Nanobody variants against a Stress responsive A/B Barrel Domain

The target was the Stress responsive A/B Barrel Domain from Lewinellaceae.

Target sequence: MSNAPTPGMIHTVYFWLKPSLSEEERADFVRGAEQLGTVPEVLHFYGGAPAATESRDVTDHSFDYSIHLFFENEAAQLAYQLHPIHLKFVDEQAAKFAVVKVFDSKA

Starting nanobody, numbered sequentially along the chain: QVQLQESGGGLVQAGGSLRLSCTTSGFISSLFVDSWFRQAPGEEREFVGEIEIGDGSTRYADSVKGRFTISRDNAKNTFYLQMNSLKTEDTAVYYCARGWAFYSPEVRRRAPIPWGQGTQVTVSS

A model of the two together, with the target as the first chain:
């Protein structure tokens, strides 16, 4: 019997970054975002830029980066938001954001 | 560093009106939200309302909807809480605060964010 928590929710965030950012600043954003996966409450972490899929009316490739985090439940997601790693990410990177969209779903 | 200073508190009769101001200084972002909270003696701080700097959208706690209005003067780096139809239960120290719009009010309440020093509002019956 596994002692690891079963995922109960998926926290997905799409980032649109300021167009004026340099490639170095964009790379630093990705480095920072990848650290979010090290928060203990995060069961799985995936991040990426838009995939080169075919454009369709329902396809939105306009974002710069997305992250997808799995949590046991809503309380774990709140603990993640308050975790020092997450607060550091915001402190270091949020000035770079133009638009942020959050999608929370049941797993 | 972001600094915030409240003003405009005082004593007012129930049914009356009062306007609070919060002057801000320091770094600014279109993703900031400027908020009012209040705290009665022995109570936790309570969300009152907020205005997003980027698009000017506002939202309010249910207890104050229709009576309180938040506005912002960008040229003066100042935002306001207009309080109408005041009730004795509105008596509290009112604080202004600045946070990121993508944080929920619960996260903003618990995370380290800049707060003002507070201004007392007393509503007499």
């Amino acid at each position: 019997m596994s002692n690891a928590p079963t995922p109960g929710m998926i926290h997905t965030v799409y980032f649109w970054l300021k167009p004026s950012l340099s490639e170095e600043e964009r790379a630093d954003f990705v480095r920072g975002a990848e650290q979010l996966g090290t928060v203990p409450e995060v069961l799985h972490f995936y991040g990426g830029a838009p995939a080169a899929t075919e454009s369709r009316d329902v396809t939105d490739h306009s974002f710069d980066y997305s992250i997808h985090l799995f949590f046991e439940n809503e309380a774990a997601q709140l603990a993640y938001q308050l975790h020092p790693i997450h607060l550091k990410f915001v402190d270091e990177q949020a000035a770079k954001f133009a638009v942020v969209k959050v999608f929370d779903s049941k797993a | 560093q972001v600094q915030l200073q409240e003003s405009g508190g005082g004593l007012v009769q129930a049914g009356g009106s009062l306007r609070l101001s919060c002057t801000t200084s320091g770094f600014i972002s279109s993703l900031f939200v400027d908020s009012w909270f209040r705290q009665a003696p022995g109570e936790e701080r309570e969300f009152v309302g907020e205005i997003e700097i980027g698009d000017g959208s506002t939202r309010y706690a249910d207890s104050v909807k229709g009576r309180f209005t938040i506005s912002r003067d960008n040229a003066k780096n100042t935002f306001y809480l207009q309080m109408n139809s005041l009730k004795t239960e509105d008596t509290a120290v009112y604080y202004c605060a600045r946070g990121w719009a993508f944080y929920s009010p619960e996260v903003r309440r618990r995370a380290p964010i800049p707060w003002g020093q507070g201004t007392q509002v007393t509503v007499s019956s």

Every structure and outcome here came from computed predictions of the interface, not from measurements.

1. From what the model said, P105V likely enhanced binding. Neither the proline nor the valine at this spot in the binder's CDR3 kept steady contact with the target, so the contacts didn't explain the gain. Proline restricts the backbone, and removing it may have let the loop settle more comfortably. This candidate became the template, the best design so far and the base for further mutations.

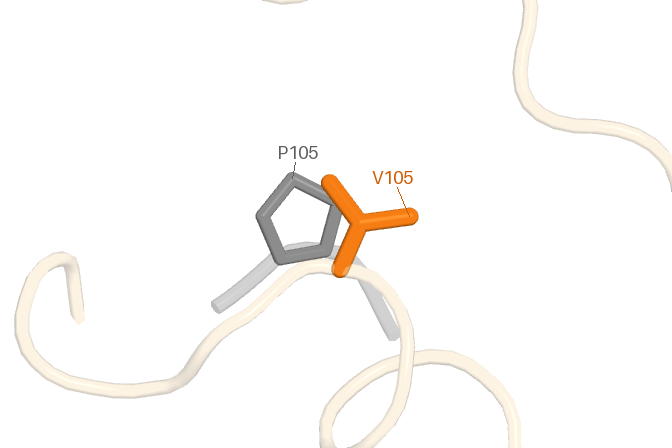
P105V, with the old side chain in gray and the new one in orange; target residues, blue in close-ups, were too distant to draw here. Each close-up shows one of several predicted models, with close polar atoms joined by dashes; some don't hold up in repeat predictions, and the text doesn't count them.

2. F102N with Y103M was worth a look, because the pair severely impaired predicted binding. In the template's CDR3, F102 lay against target V90, A94 and F97, and Y103 against target H86 and V90. With both rings gone, the nanobody could not be placed reliably. Losing so much cover over a mostly nonpolar patch was a plausible cause, though the two effects couldn't be separated.

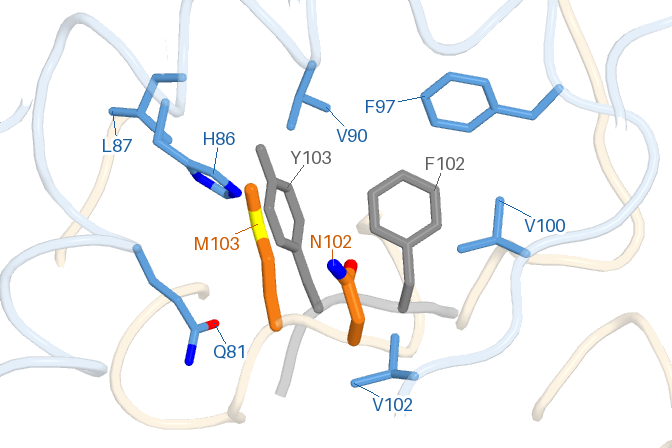
F102N and Y103M, shown with target residues including H86, V90, F97 and V100.

3. F102L made predicted binding much weaker. Leucine still reached target V90 and F97 but lost A94, and a new contact between binder Y103 and target L87 didn't compensate. Since leucine is also hydrophobic, this site probably depended on the size and flat shape of the phenyl ring as well as its greasiness.

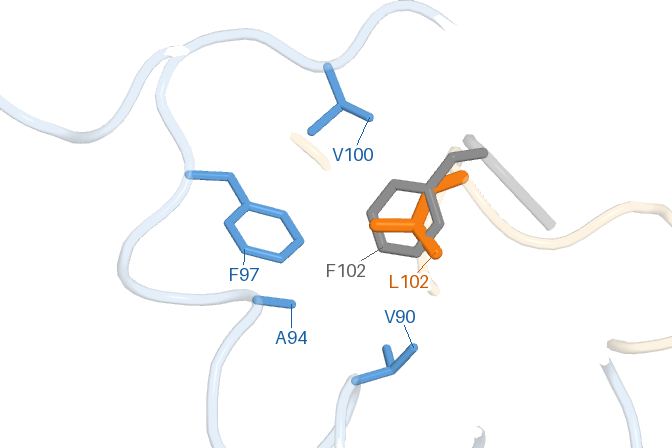
F102L beside target V90, A94, F97 and V100.

4. The W100V substitution sharply reduced predicted affinity for the target. This CDR3 tryptophan had rested on V90 and A94 in a helical stretch of the target, and the valine candidate gave no trustworthy binding arrangement. A broad indole can span side chains a helical turn apart, which a short, branched valine presumably couldn't do.

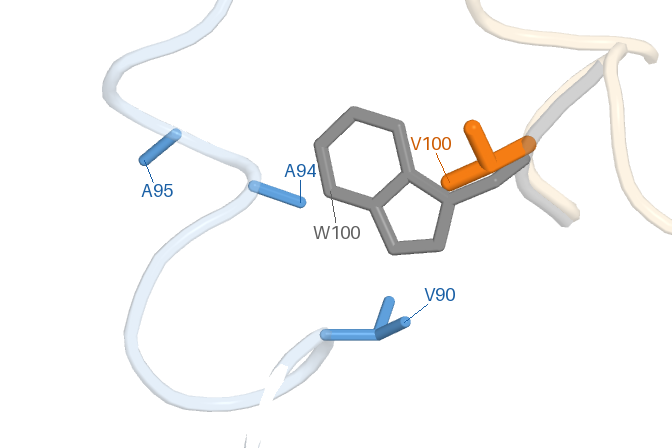
W100V laid onto the template's pose, with target V90, A94 and A95.

5. With Y103F, the modelled complex seemed about as tightly bound. Phenylalanine met target H86 and V90 just as tyrosine had, suggesting that the hydroxyl, the only difference between them, contributed little. The template kept Y103.

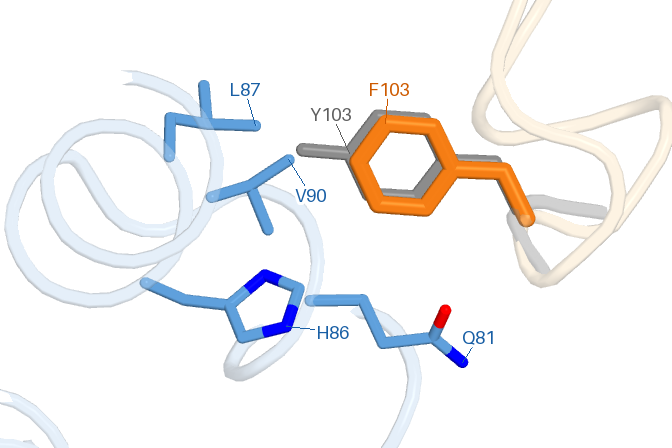
Y103F with target Q81, H86, L87 and V90.

6. Going by the model, R110Y likely diminished binding. The CDR3 arginine had leaned on target L82, whereas tyrosine only grazed it. Arginine is easy to think of as just a charge, but its flexible hydrocarbon stem can lie along a leucine, and a rigid ring may have been unable to follow the same path.

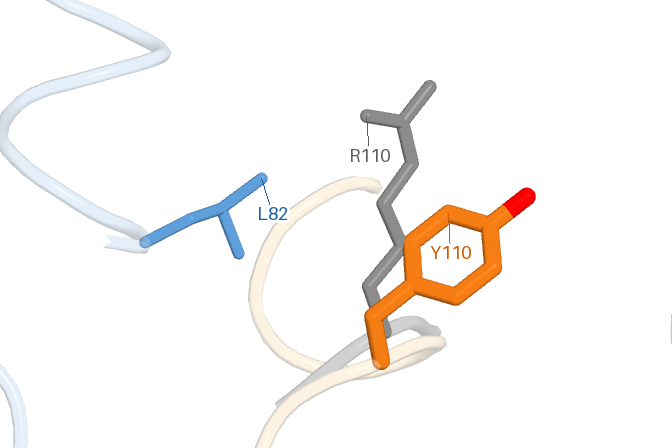
R110Y next to target L82.

7. V107Q with R110K deserved a look, because together they badly impaired predicted binding. In CDR3, V107 had sat against target Q81 and L82, with R110 also on L82, and the model found no dependable placement for this candidate. Lysine kept the positive charge, so the trouble more likely came from a polar amide beside the target's leucine, the loss of arginine's shape, or both.

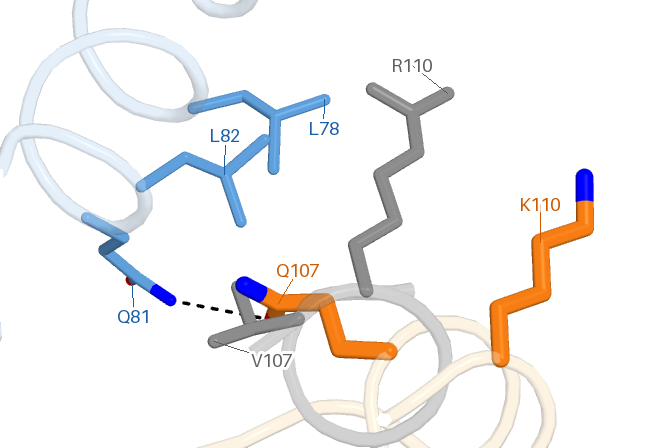
V107Q and R110K with target L78, Q81 and L82.

8. L31Y plus E106D made computed binding far weaker. In CDR1, L31 had touched target F97; tyrosine instead met target V99 and hydrogen-bonded to the backbone of target V100. In CDR3, the shorter aspartate only brushed target L78, where E106 had rested. Binder Y103 picked up target L87, but the new interactions apparently counted for less than the lost packing.

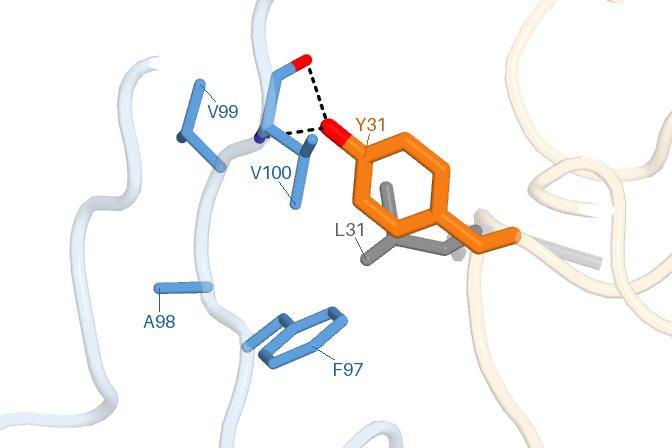
L31Y with target F97, A98, V99 and V100.

9. The L31F and Y103L substitutions reduced predicted affinity. Binder F31 kept target F97 and spread across A98, V99 and V100, while binder L103 held target V90 but let go of H86. Binder A111 also gained target L87. The wider footprint didn't explain the decline, and neither mutation could be blamed alone.

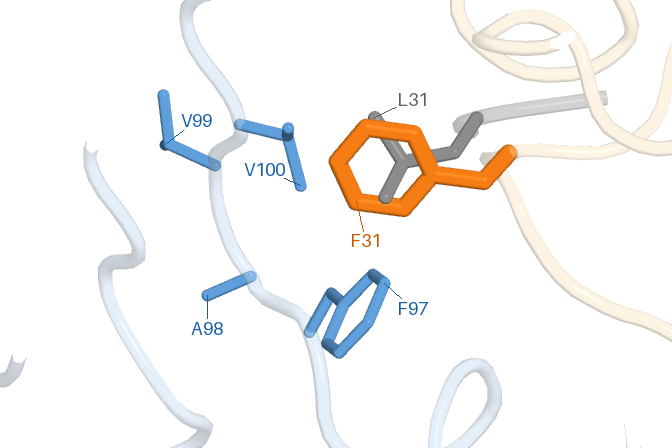
L31F alongside target F97, A98, V99 and V100.

10. With F102A, the modelled complex seemed far more loosely bound. Cutting the side chain back to a methyl removed the ring that had bridged target V90, A94 and F97, and no convincing docked position remained. As a single mutation, this was good evidence that binder F102 anchored the predicted interface.

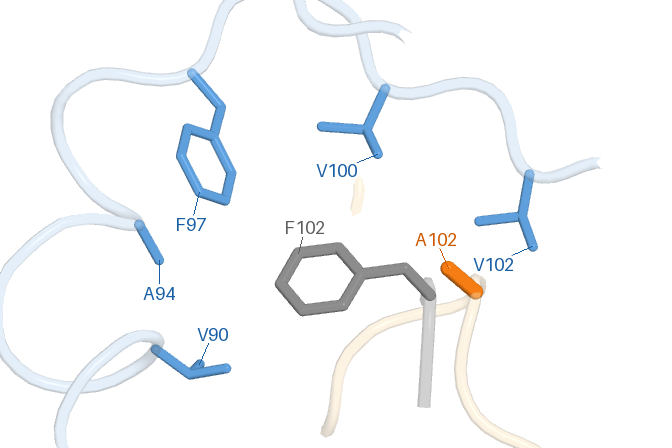
F102A with target residues including V90, A94, F97 and V100.

11. According to the model, F102V likely diminished binding a great deal. The valine touched target V90 and V100 but gave up target A94 and F97. As with leucine, a smaller aliphatic group seemed unable to fill the space between the target's helix and the loop carrying F97.

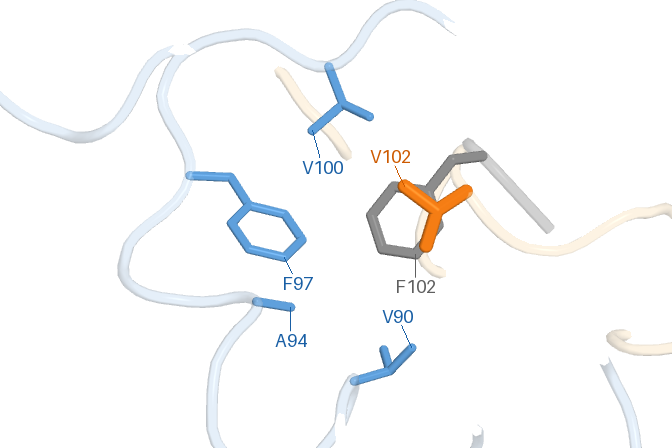
F102V among target V90, A94, F97 and V100.

12. F32M with E52N merited a look, because the pair improved predicted binding. Binder positions 32 in CDR1 and 52 in CDR2 made no consistent target contact before or after, so the contacts offered no explanation. An indirect effect on loop support, or the removal of a negative charge, was possible. Both mutations went into the template alongside P105V.

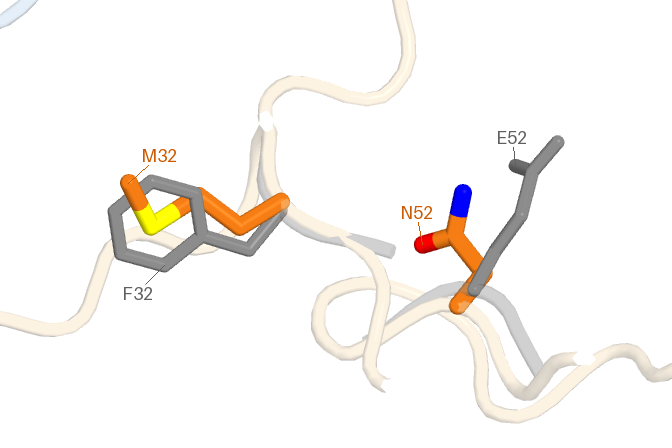
F32M and E52N, with no target residue near enough to draw.

13. W100Y with S104H made predicted binding weaker. Tyrosine retained target V90 and A94. In CDR3, S104 had only skimmed target Q81, while histidine lay against target L78 and hydrogen-bonded to Q81 through its own backbone. However, binder F27 lost target A95 and binder F102 lost target A94, suggesting that the local gains came at the expense of the fit elsewhere.

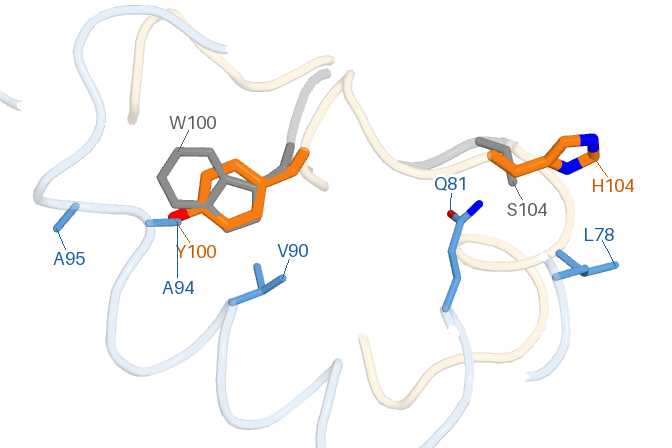
W100Y and S104H with target L78, Q81, V90, A94 and A95.

14. The L31V and W100Q substitutions greatly reduced computed affinity. Binder V31 met target V99 instead of F97, and binder Q100 kept target V90 but not A94. Binder F102 also traded target A94 for V100. Shrinking both side chains, and making one polar, probably left the target's nonpolar surface around A94 and F97 poorly covered.

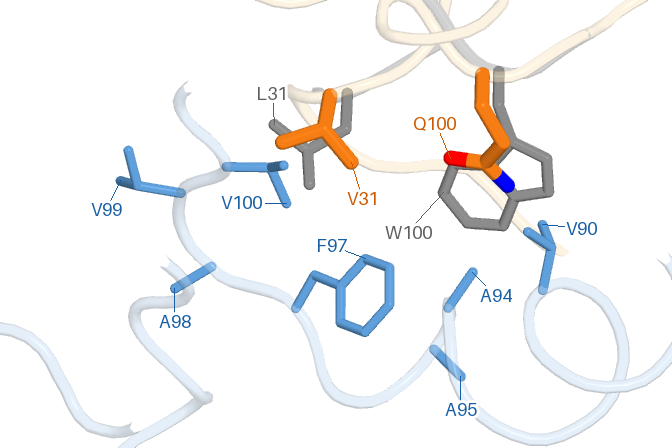
L31V and W100Q with target residues including V90, A94, F97 and V99.

15. With W100F and V107I, the predicted complex seemed much more loosely bound. Phenylalanine still reached target V90 and A94, and isoleucine added target L78 to Q81 and L82. The only contact lost was between binder F102 and target A94, which hardly accounted for so large a drop. A smaller ring at one site or extra bulk at the other may have shifted how CDR3 sat.

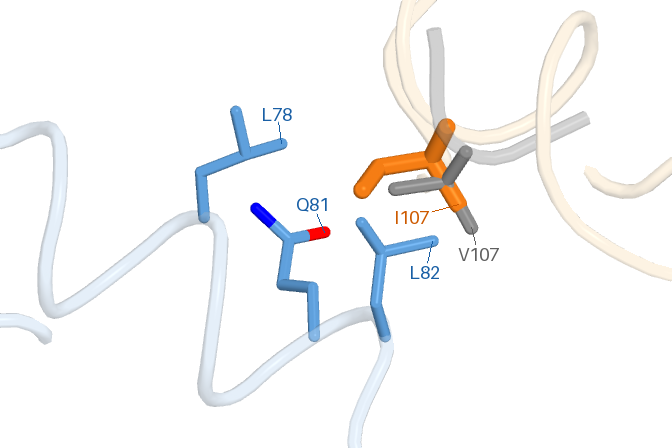
V107I with target L78, Q81 and L82.

16. From what the model said, S30E with Y103L likely enhanced binding. Position 30 in CDR1 had no lasting target contact as either residue. Binder L103 kept target V90 and dropped H86, while binder W100 extended to target A95. Y103L had also appeared in candidate 9, which fared worse, so the accompanying mutation or the changed template evidently mattered, and leucine alone couldn't take the credit. Both mutations joined the template.

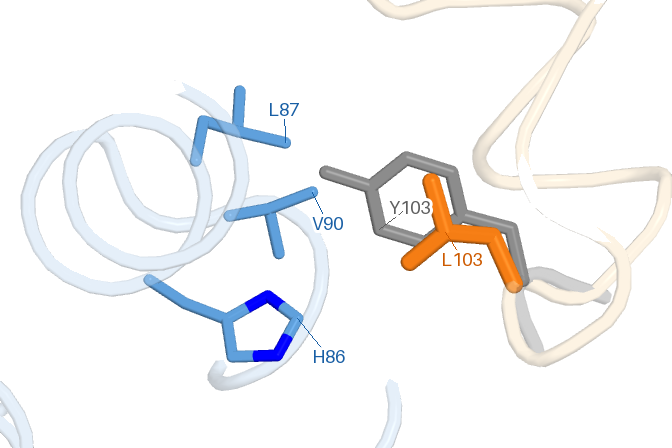
Y103L with target H86, L87 and V90.

17. L31K with L103Q was worth examining, because it severely impaired modelled binding. Binder L31 had covered target F97 and A98; lysine kept A98 and hydrogen-bonded to its backbone but left F97. Binder Q103 scarcely reached target V90, where leucine had rested, and binder F27 lost target A95. Polar side chains seemed a poor exchange for hydrophobic packing here, even with an added hydrogen bond.

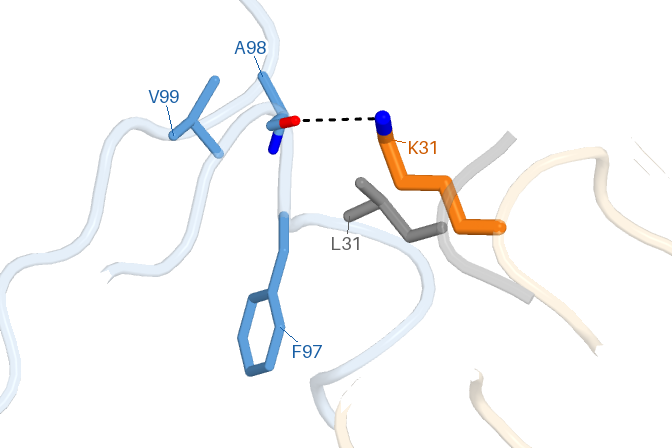
L31K with target F97, A98 and V99.

18. The W100Y and F102L substitutions steeply reduced predicted affinity. Tyrosine held target V90 and A94 but not A95, and leucine kept only target F97, losing V90 and A94. Both smaller side chains thus covered less of the target's helical surface, in line with the earlier result for F102L alone.

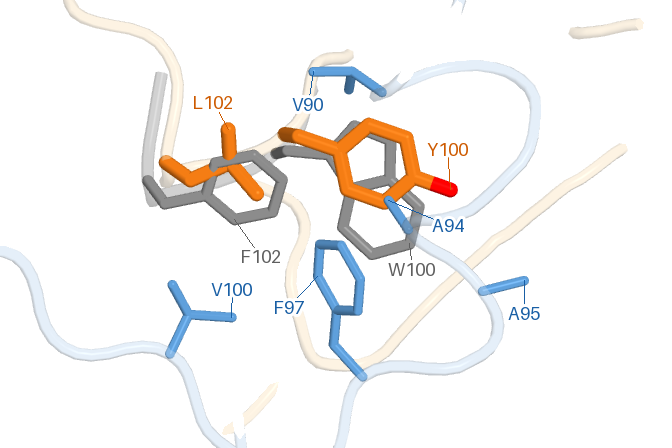
W100Y and F102L with target V90, A94, A95, F97 and V100.

19. With F102Y and L103S, the computed complex seemed far more loosely bound. Binder Y102 left target V90 and A94, keeping F97 and adding V100. Serine lost leucine's hold on target V90, and binder W100 lost target A95. The added hydroxyl may have displaced the ring, or serine may have been too small and polar for its site. The template stayed as it was.

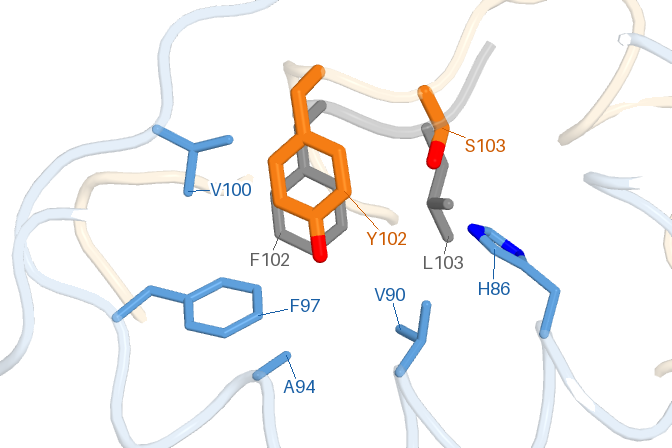
F102Y and L103S with target H86, V90, A94, F97 and V100.

The best design overall was candidate 16, which carried S30E, F32M, E52N, Y103L and P105V. Its predicted binding was far better than that of the starting nanobody, and its interface was modelled with confidence.

Final sequence: QVQLQESGGGLVQAGGSLRLSCTTSGFISELMVDSWFRQAPGEEREFVGEINIGDGSTRYADSVKGRFTISRDNAKNTFYLQMNSLKTEDTAVYYCARGWAFLSVEVRRRAPIPWGQGTQVTVSS

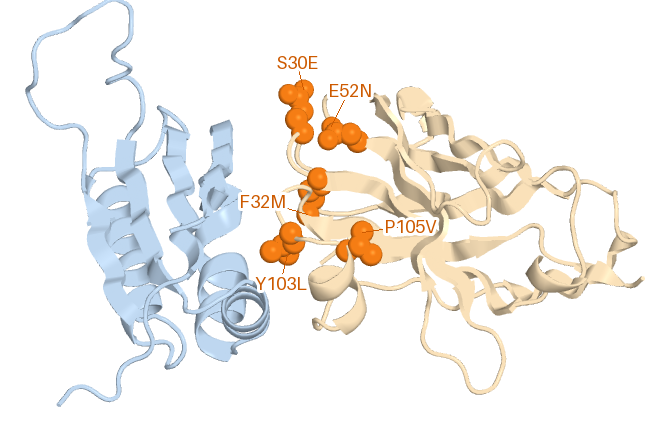
The whole final complex, with the target in pale blue, the binder in pale orange and the side chains that differ from the start as orange spheres.

What the predictions favored against this target was closely fitted, mostly hydrophobic packing, led by CDR3. The core was binder W100 on target V90, A94 and A95, together with binder F102 on target V90, A94 and F97. The broad indole and the plain phenyl ring were the side chains to keep, since every candidate that replaced either fared worse, although the aromatic replacements were only tried in pairs. Binder position 103, on target V90, was more forgiving, with tyrosine, phenylalanine or, in the final combination, leucine all serving.

Around that core, the predictions favored leucine at binder position 31 against target F97 and A98, a compact valine at 107 against target Q81 and L82, and the long side chains of E106 and R110 against target L78 and L82, respectively. Of these, only R110 was changed on its own. Binder F27 on target A95 and binder P112 on target L87 completed the interface but were never varied.

The predictions argued against shrinking the two aromatic anchors, putting polar residues such as glutamine, serine or lysine on the nonpolar patch, or giving up existing packing for a backbone hydrogen bond. They favored keeping the anchors intact and varying positions without steady target contact, something every improved candidate did.